Biochemist: The site on pyrroloquinoline quinone biosynthesis protein PqqD, from Micrococcales, mixes greasy side chains with charged ones and exposed backbone. How can an antibody Fv cover the nonpolar surface while satisfying the polar groups beside it?

The target is: MNAAYRPGPDTGVTVSDDGLSVYVARLPGGPLVVLDGAAALIWVEATTGPATGWVSRVADAVGQAEDAIAADVTAFVADLRARELLQPLAQDESARGTEPA

The starting Fv is: VH: QVQLQESGPGLVKPSQTLSLTCSFSGFSINSLFFVAGWIRQPSGKGLEWLAHISYDDNKRYNPSLKSRLTISKDTSKNQVSLKITSVTAADTAVYFCARSTFAFPYFDSWGQGTLVTVSS VL: DIQMTQSTSSLSASVGDRVTITCRASQSVIYNLNWYQQKPGKAVKLLIYWASSLESGVPSRFSGSGSGTDYTLTISSLQQEDFATYFCQQDLGLPYTFGQGTKLEIK

This is the structural model for those sequences.
Amino acid sequence: MNAAYRPGPDTGVTVSDDGLSVYVARLPGGPLVVLDGAAALIWVEATTGPATGWVSRVADAVGQAEDAIAADVTAFVADLRARELLQPLAQDESARGTEPA
Amino acid sequence: QVQLQESGPGLVKPSQTLSLTCSFSGFSINSLFFVAGWIRQPSGKGLEWLAHISYDDNKRYNPSLKSRLTISKDTSKNQVSLKITSVTAADTAVYFCARSTFAFPYFDSWGQGTLVTVSS
Amino acid sequence: DIQMTQSTSSLSASVGDRVTITCRASQSVIYNLNWYQQKPGKAVKLLIYWASSLESGVPSRFSGSGSGTDYTLTISSLQQEDFATYFCQQDLGLPYTFGQGTKLEIK
Repeated sequence: MNAAYRPGPDTGVTVSDDGLSVYVARLPGGPLVVLDGAAALIWVEATTGPATGWVSRVADAVGQAEDAIAADVTAFVADLRARELLQPLAQDESARGTEPA
Repeated sequence: QVQLQESGPGLVKPSQTLSLTCSFSGFSINSLFFVAGWIRQPSGKGLEWLAHISYDDNKRYNPSLKSRLTISKDTSKNQVSLKITSVTAADTAVYFCARSTFAFPYFDSWGQGTLVTVSS
Repeated sequence: DIQMTQSTSSLSASVGDRVTITCRASQSVIYNLNWYQQKPGKAVKLLIYWASSLESGVPSRFSGSGSGTDYTLTISSLQQEDFATYFCQQDLGLPYTFGQGTKLEIK
């Protein structure tokens, strides 16, 4: 199953050795953006984890209910998309057949 | 709309503790990716970043004043506070509270500032 | 600490002039450079982020440019309301640091 998002066009991404920071840059000549804490976690789950349940995994990791963080997560993703650092991945769920019970 | 308002004592005597409060409306100081901070400006001089605090109580201080600064928040009042101990005339300034984000640490919302004078 | 220097503390110009304000960092800040406008008695206003990106609601006569250590803010046609002090700020690392400011006075 694919992730919900991928890095935007011409976007460089490096994750720190400990996995706690994500370095994002628009290429060429764009600014360096450092994502720490919840921002790093949102980026990683959005771009590398399975699309199903990714916000719930963020909620679990920060120790809050999904409903408590949903608005912040939505706003942050919208901001990253507006800055072209993030873009959605297409999903083809309609191609799946009916499963036996 | 996001609004920030500083409150302070106006006048403080040398060696005392300066206490400042910033009240926020239009967003929660417990938002996951916003941070709140303090910046000051002595008369006719430049801006100096002092401290910031995130929702998870992560605190960062300007090293030049670190031993004298304490930043804190009160989630129930949606307020952030700054204390500066052992003040001198060098601490006379306009004090601003401001908002930024983890990812984009430019200050997108500022209060109007409150003047604090340190004088005998 | 990354030191930000605005070598011109005060600048005079006439309405309609093109004005350029400069800012130099003590080391490369990789486009992590912002510009602010301060008017007496008003909240400080963000104008430019990421060296050249215009903040929402800021007039298009404002622009930013530069790279590495050298950055500029340009006002293409100065208006009466542009009388203010302008600050640059780096956001690459802590402590965040500001230039000393350039006061723009209208002749």

Structural biologist: All the structures and binding effects here are computed estimates, which experiments would have to confirm. H: and L: mark the antibody's heavy and light chains, each numbered sequentially, and target residues have no prefix. Each candidate is compared with the parent sequence, the best design so far.

Biochemist: The first candidate combines H:L32->K and L:I30->Y. The leucine rests against A38, I69 and D72, with its backbone hydrogen-bonded to D72, while the isoleucine grazes G30, P31 and target L32. Is this a stronger or weaker binder?

Structural biologist: Far weaker, by prediction, and no reliable pose emerges. Lysine may put charge into a nonpolar contact, but the tyrosine could also contribute.

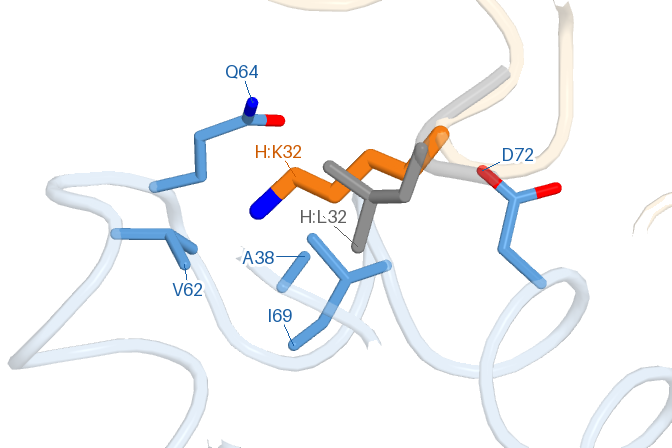
H:L32->K is overlaid on the parent pose near A38, I69 and D72, with the old side chain gray, the new one orange and target residues blue. The close-ups each come from a single predicted structure, whose polar contacts are dashed; the text counts only contacts that most of the models share.

Biochemist: L:N32 hydrogen-bonds to the backbone of target L32. If L:N32->W were the only difference, would binding remain the same?

Structural biologist: No, it is predicted to decrease. The pose is uncertain, but a bulky indole probably cannot reproduce the small amide's bond to that strand.

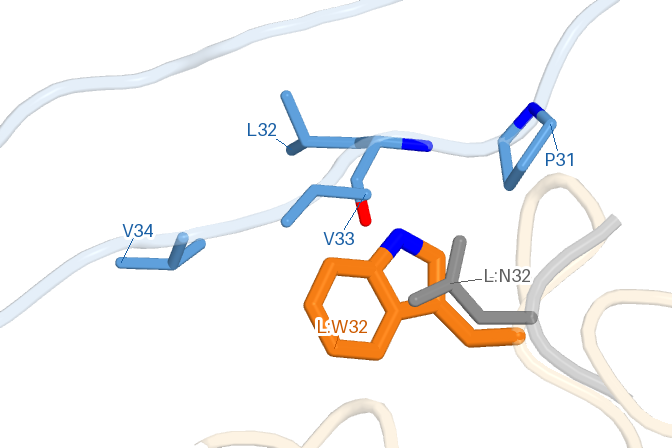
L:N32->W is overlaid on the parent pose beside target P31, L32, V33 and V34.

Biochemist: H:F104 contacts V33 and R83, and L:W50 lies against both of those and P31. Would H:F104->H with L:W50->G be worth keeping?

Structural biologist: Not especially; predicted binding barely changes. Histidine only brushes R83, and glycine only brushes P31. The contacts don't explain why losing so much packing costs so little.

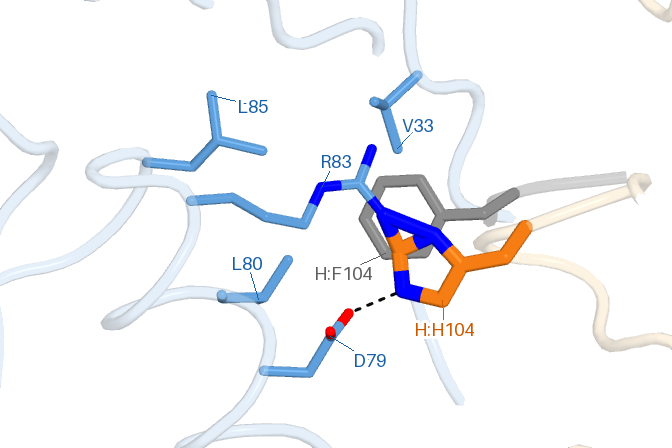
H:F104->H is shown among V33, D79, L80, R83 and L85.

Biochemist: H:Y106 hydrogen-bonds to R83. Is the H:Y106->E candidate stronger or weaker than the parent sequence?

Structural biologist: Stronger in the predictions, so it is carried forward. Glutamate forms a salt bridge with R83, and that charge pairing likely explains the gain. H:F33 also reaches A38 and H:F104 reaches D79, although L:N32 loses its bond to the target backbone.

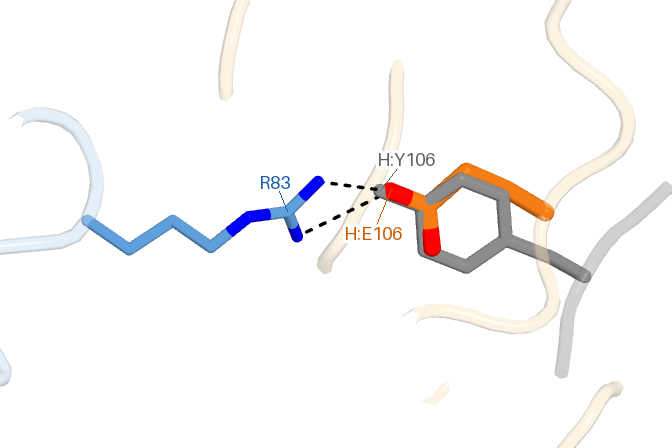
H:Y106->E is shown beside R83.

Biochemist: With H:E106 now paired with R83, would binding stay the same after H:E106->R?

Structural biologist: No, it is expected to fall sharply. The arginine finds no stable partner, probably because R83 repels it, and the pose shifts. New contacts, including a salt bridge from H:R60 to D36, don't compensate, and H:L32 loses its hold on D72.

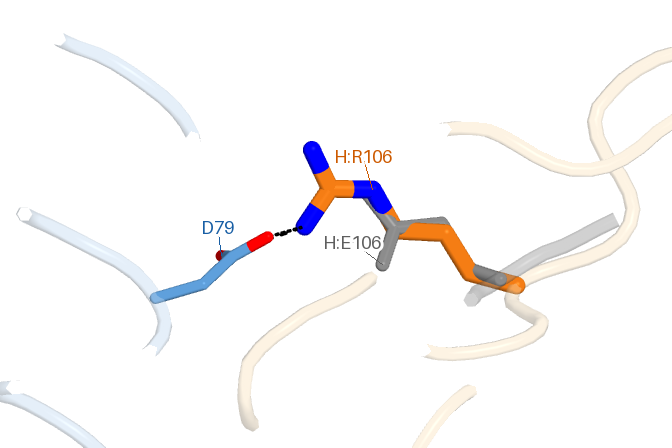
H:E106->R is shown near D79, with the parent overlaid on the new pose.

Biochemist: The framework residue L:Y49 leans against R83. Would L:Y49->S be worth adopting?

Structural biologist: No, modelled binding declines. Serine scarcely reaches R83, which suggests that this arginine benefits from an aromatic neighbor as well as a countercharge.

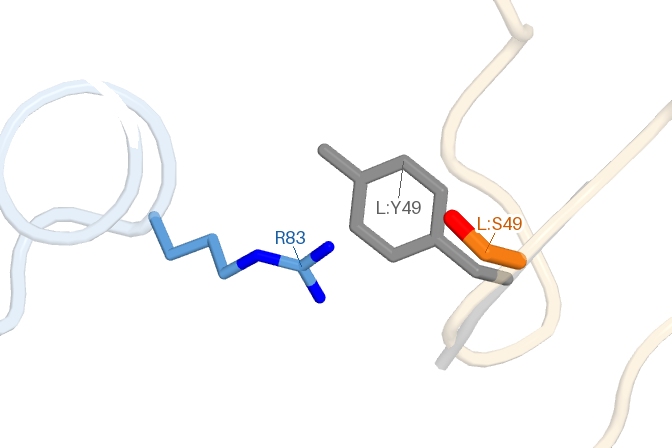
L:Y49->S is shown next to R83.

Biochemist: In CDR-H3, H:A103 touches F76. Does H:A103->L make a stronger or weaker binder?

Structural biologist: Weaker, as computed. Leucine reaches V33, L35, F76 and L80, but H:L32 no longer packs against D72. The extra bulk may disturb how the neighboring loops sit, so more contact need not mean a better fit.

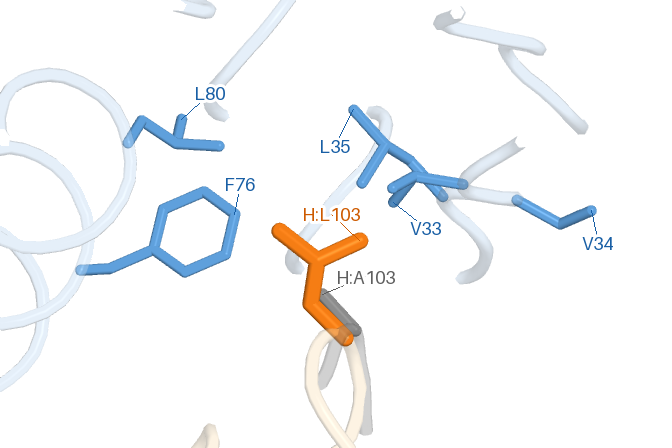
H:A103->L is shown among V33, L35, F76 and L80.

Biochemist: L:I30 only skims G29, G30 and P31. With L:I30->T alone, would binding remain the same?

Structural biologist: Yes, about the same by prediction, and the parent sequence stands. Threonine skims the same residues, though H:L32 loses its packing against D72. Such a peripheral side chain probably contributes little here.

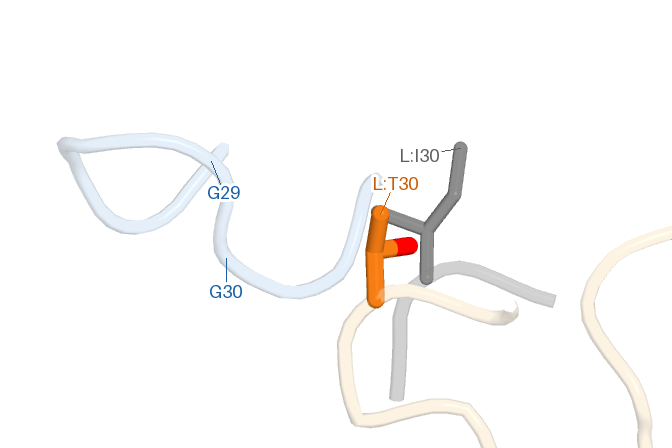
L:I30->T is shown beside G29 and G30.

Biochemist: H:L32 sits against A38, I69 and D72, and L:W50 covers P31, V33, R83 and L85. Would H:L32->H with L:W50->L be worth keeping?

Structural biologist: No, predicted binding drops steeply, leaving no trustworthy pose. Disturbing nonpolar packing on both chains may be too much, though neither mutation can be blamed separately.

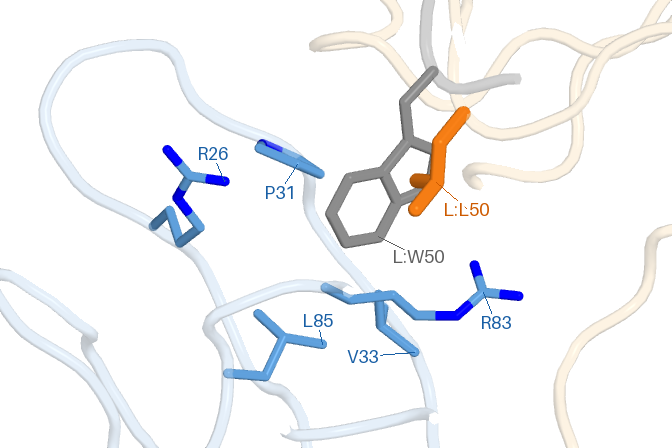
L:W50->L is shown with R26, P31, V33, R83 and L85.

Biochemist: In CDR-L1, L:Y31 lies against G30 and P31. Is the L:Y31->G candidate stronger or weaker?

Structural biologist: Stronger, by prediction, and it becomes the parent sequence. Glycine hardly touches P31, but L:N32 regains its bond to the backbone of target L32, and L:W50 reaches R26. Removing the ring may let those neighbors settle against the strands.

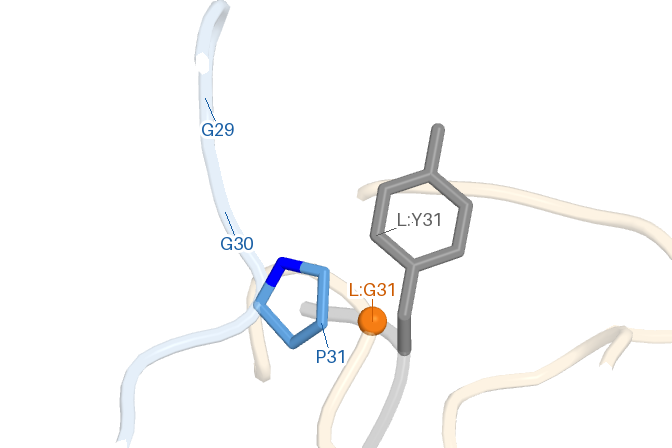
L:Y31->G is shown beside G29, G30 and P31.

Biochemist: Given that bond from L:N32 to target L32, would L:N32->G leave binding unchanged?

Structural biologist: No, the computed loss is large. Glycine makes no lasting contact. Together with the tryptophan result, this suggests the position needs a compact polar side chain that can bond to the strand.

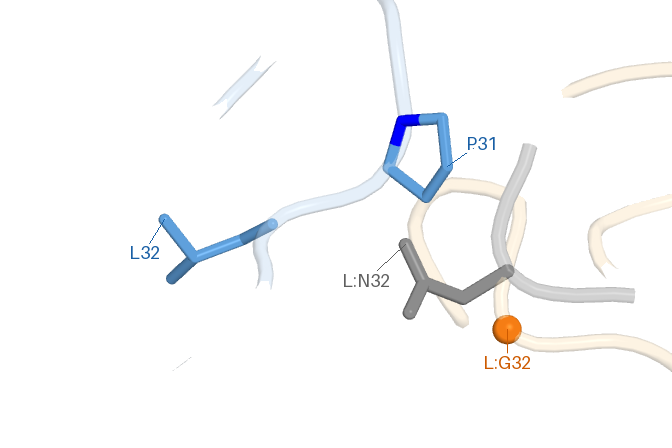
L:N32->G is shown beside target P31 and L32.

Biochemist: H:E106 pairs with R83, while L:W50 spans R26, P31, V33, R83 and L85. Would H:E106->D with L:W50->M be worth adopting?

Structural biologist: No, binding is predicted to decline. Aspartate keeps the salt bridge, but methionine retains only P31 and R83. H:F33 also loses A39, and H:F104 loses F76. The shorter acid, the missing indole or both could be responsible.

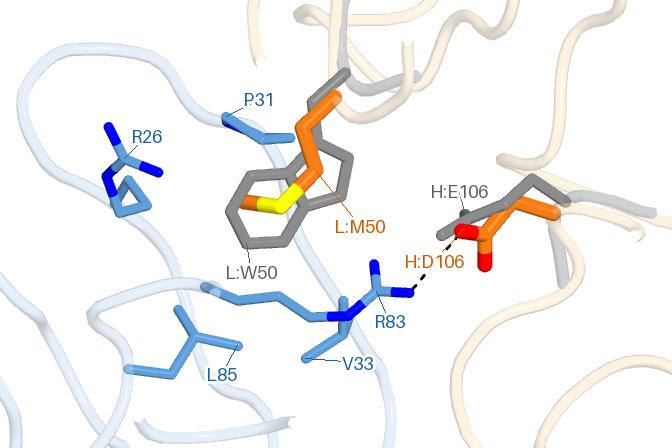
L:W50->M and H:E106->D are shown with R26, P31, V33, R83 and L85.

Biochemist: H:F104 now nestles among V33, F76, D79, L80, R83 and L85. Is H:F104->Y stronger or weaker?

Structural biologist: Neither; it is predicted to be about on par and is not adopted. Tyrosine hydrogen-bonds to D79 but gives up F76, L80 and L85, while H:L32 lets go of D72. The gains and losses plausibly cancel.

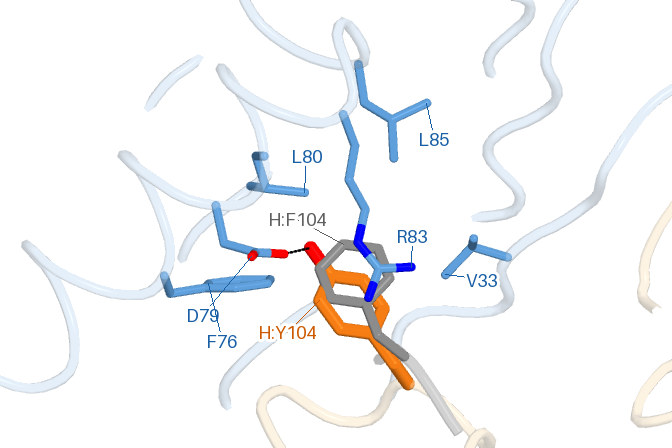
H:F104->Y is shown among V33, F76, D79, L80 and R83.

Biochemist: H:F102 rests on D36, and H:A103 on F76. If H:F102->L and H:A103->G were the only differences, would binding remain the same?

Structural biologist: No, it is expected to increase, and both mutations join the parent sequence. Leucine meets A39, and glycine lies lightly along V33, V34 and L35. A nonpolar partner for leucine or a more flexible loop could help, but their effects aren't separated.

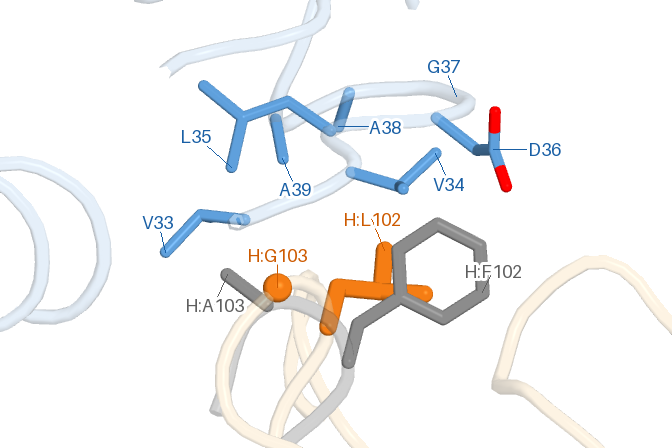
H:F102->L and H:A103->G are shown along the target stretch from V33 to A39.

Biochemist: In CDR-H2, H:Y55 presses against A38 and hydrogen-bonds to its backbone, while on the light chain L:I30 now packs against G30. Would H:Y55->F with L:I30->S be worth keeping?

Structural biologist: No, computed binding declines. Phenylalanine merely grazes Q64, and serine skims G29, G30 and P31. Losing the hydroxyl's bond is a plausible cause, although the serine may share the blame.

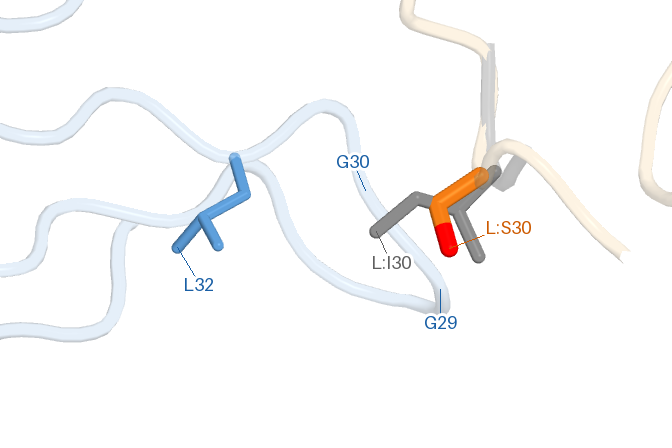
L:I30->S is shown near target G29, G30 and L32.

Biochemist: H:L32 fits among A38, V62, I69 and D72, and L:G31 just brushes P31. Is H:L32->H with L:G31->M stronger or weaker?

Structural biologist: Weaker, as modelled. Histidine keeps the backbone bond to D72 but packs only against I69. Methionine meets P31, while L:W50 loses R26. Poorer nonpolar contact on the heavy chain and renewed bulk in CDR-L1 could each hurt.

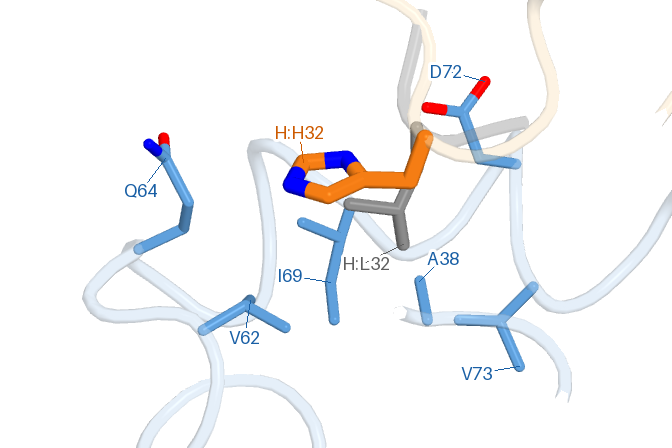
H:L32->H is shown among A38, V62, I69 and D72.

Biochemist: H:D56 has only a glancing contact with G37, and L:Y49 still leans on R83. Would binding stay the same with H:D56->R and L:Y49->E?

Structural biologist: No, it is predicted to fall a long way. Arginine packs against V62 and bonds to its backbone, but glutamate hardly reaches R83. As with serine there, losing the aromatic ring may be costly, though the new arginine could also be at fault.

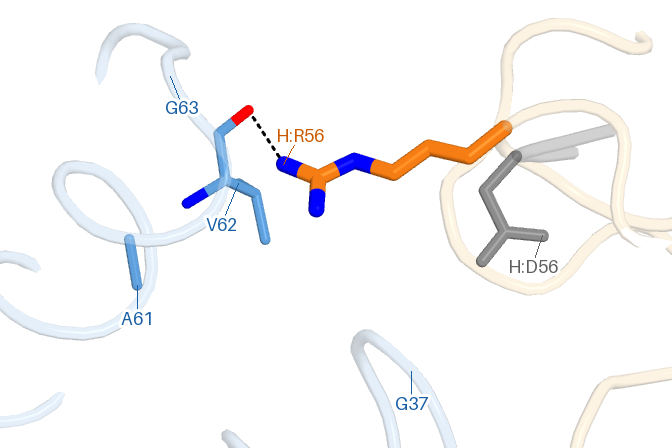
H:D56->R is shown near G37, A61, V62 and G63.

Biochemist: H:F104 contacts V33, F76, D79, L80 and R83. Would H:F104->W be worth adopting?

Structural biologist: No, predicted binding declines. Yet tryptophan keeps those partners, adds L85 and hydrogen-bonds to D79, while H:L102 gains A75 and D79. The contacts don't account for the decline; the larger ring may strain the fit.

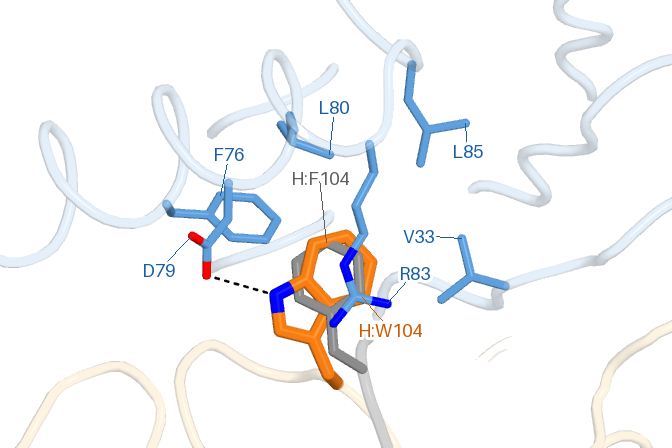
H:F104->W is shown among V33, F76, D79, L80, R83 and L85.

Biochemist: Which design comes out best overall?

Structural biologist: The one carrying H:F102->L, H:A103->G, H:Y106->E and L:Y31->G. It is predicted to bind far better than the starting Fv, with a confidently modelled interface.

Its sequence is: VH: QVQLQESGPGLVKPSQTLSLTCSFSGFSINSLFFVAGWIRQPSGKGLEWLAHISYDDNKRYNPSLKSRLTISKDTSKNQVSLKITSVTAADTAVYFCARSTLGFPEFDSWGQGTLVTVSS VL: DIQMTQSTSSLSASVGDRVTITCRASQSVIGNLNWYQQKPGKAVKLLIYWASSLESGVPSRFSGSGSGTDYTLTISSLQQEDFATYFCQQDLGLPYTFGQGTKLEIK

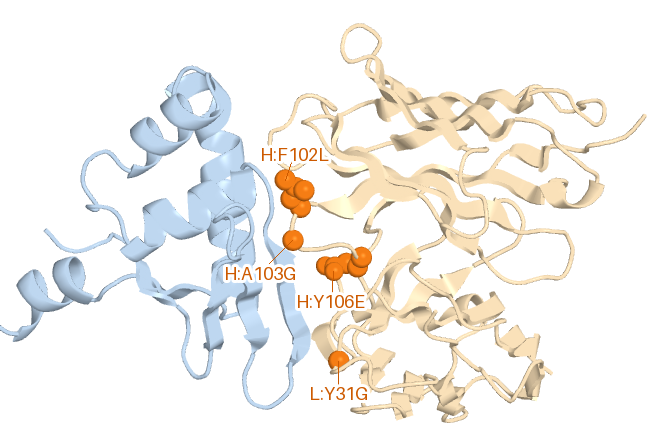
The final complex is shown with the target pale blue, the binder pale orange and the side chains that differ from the start as orange spheres.

Biochemist: So what does this target want from a binder?

Structural biologist: The predictions favor surrounding R83 with an acid, H:E106, and the rings of L:Y49, L:W50 and H:F104. The case for those last two is less firm, since replacing them together changes little. They also favor nonpolar side chains against the helices, with H:L32 by A38, V62 and I69, and H:F33 by A39, I42 and F76. Hydrogen bonds complete the interface, from H:S31 to D72, H:Y55 to the backbone of A38, and especially L:N32 to the backbone of target L32.

Leaving room appears useful too, through L:G31 and through H:G103 paired with H:L102. The predictions argue against positive charge in place of H:E106, losing the amide of L:N32 or the ring of L:Y49, and enlarging heavy-chain positions 103 or 104 simply to add contact.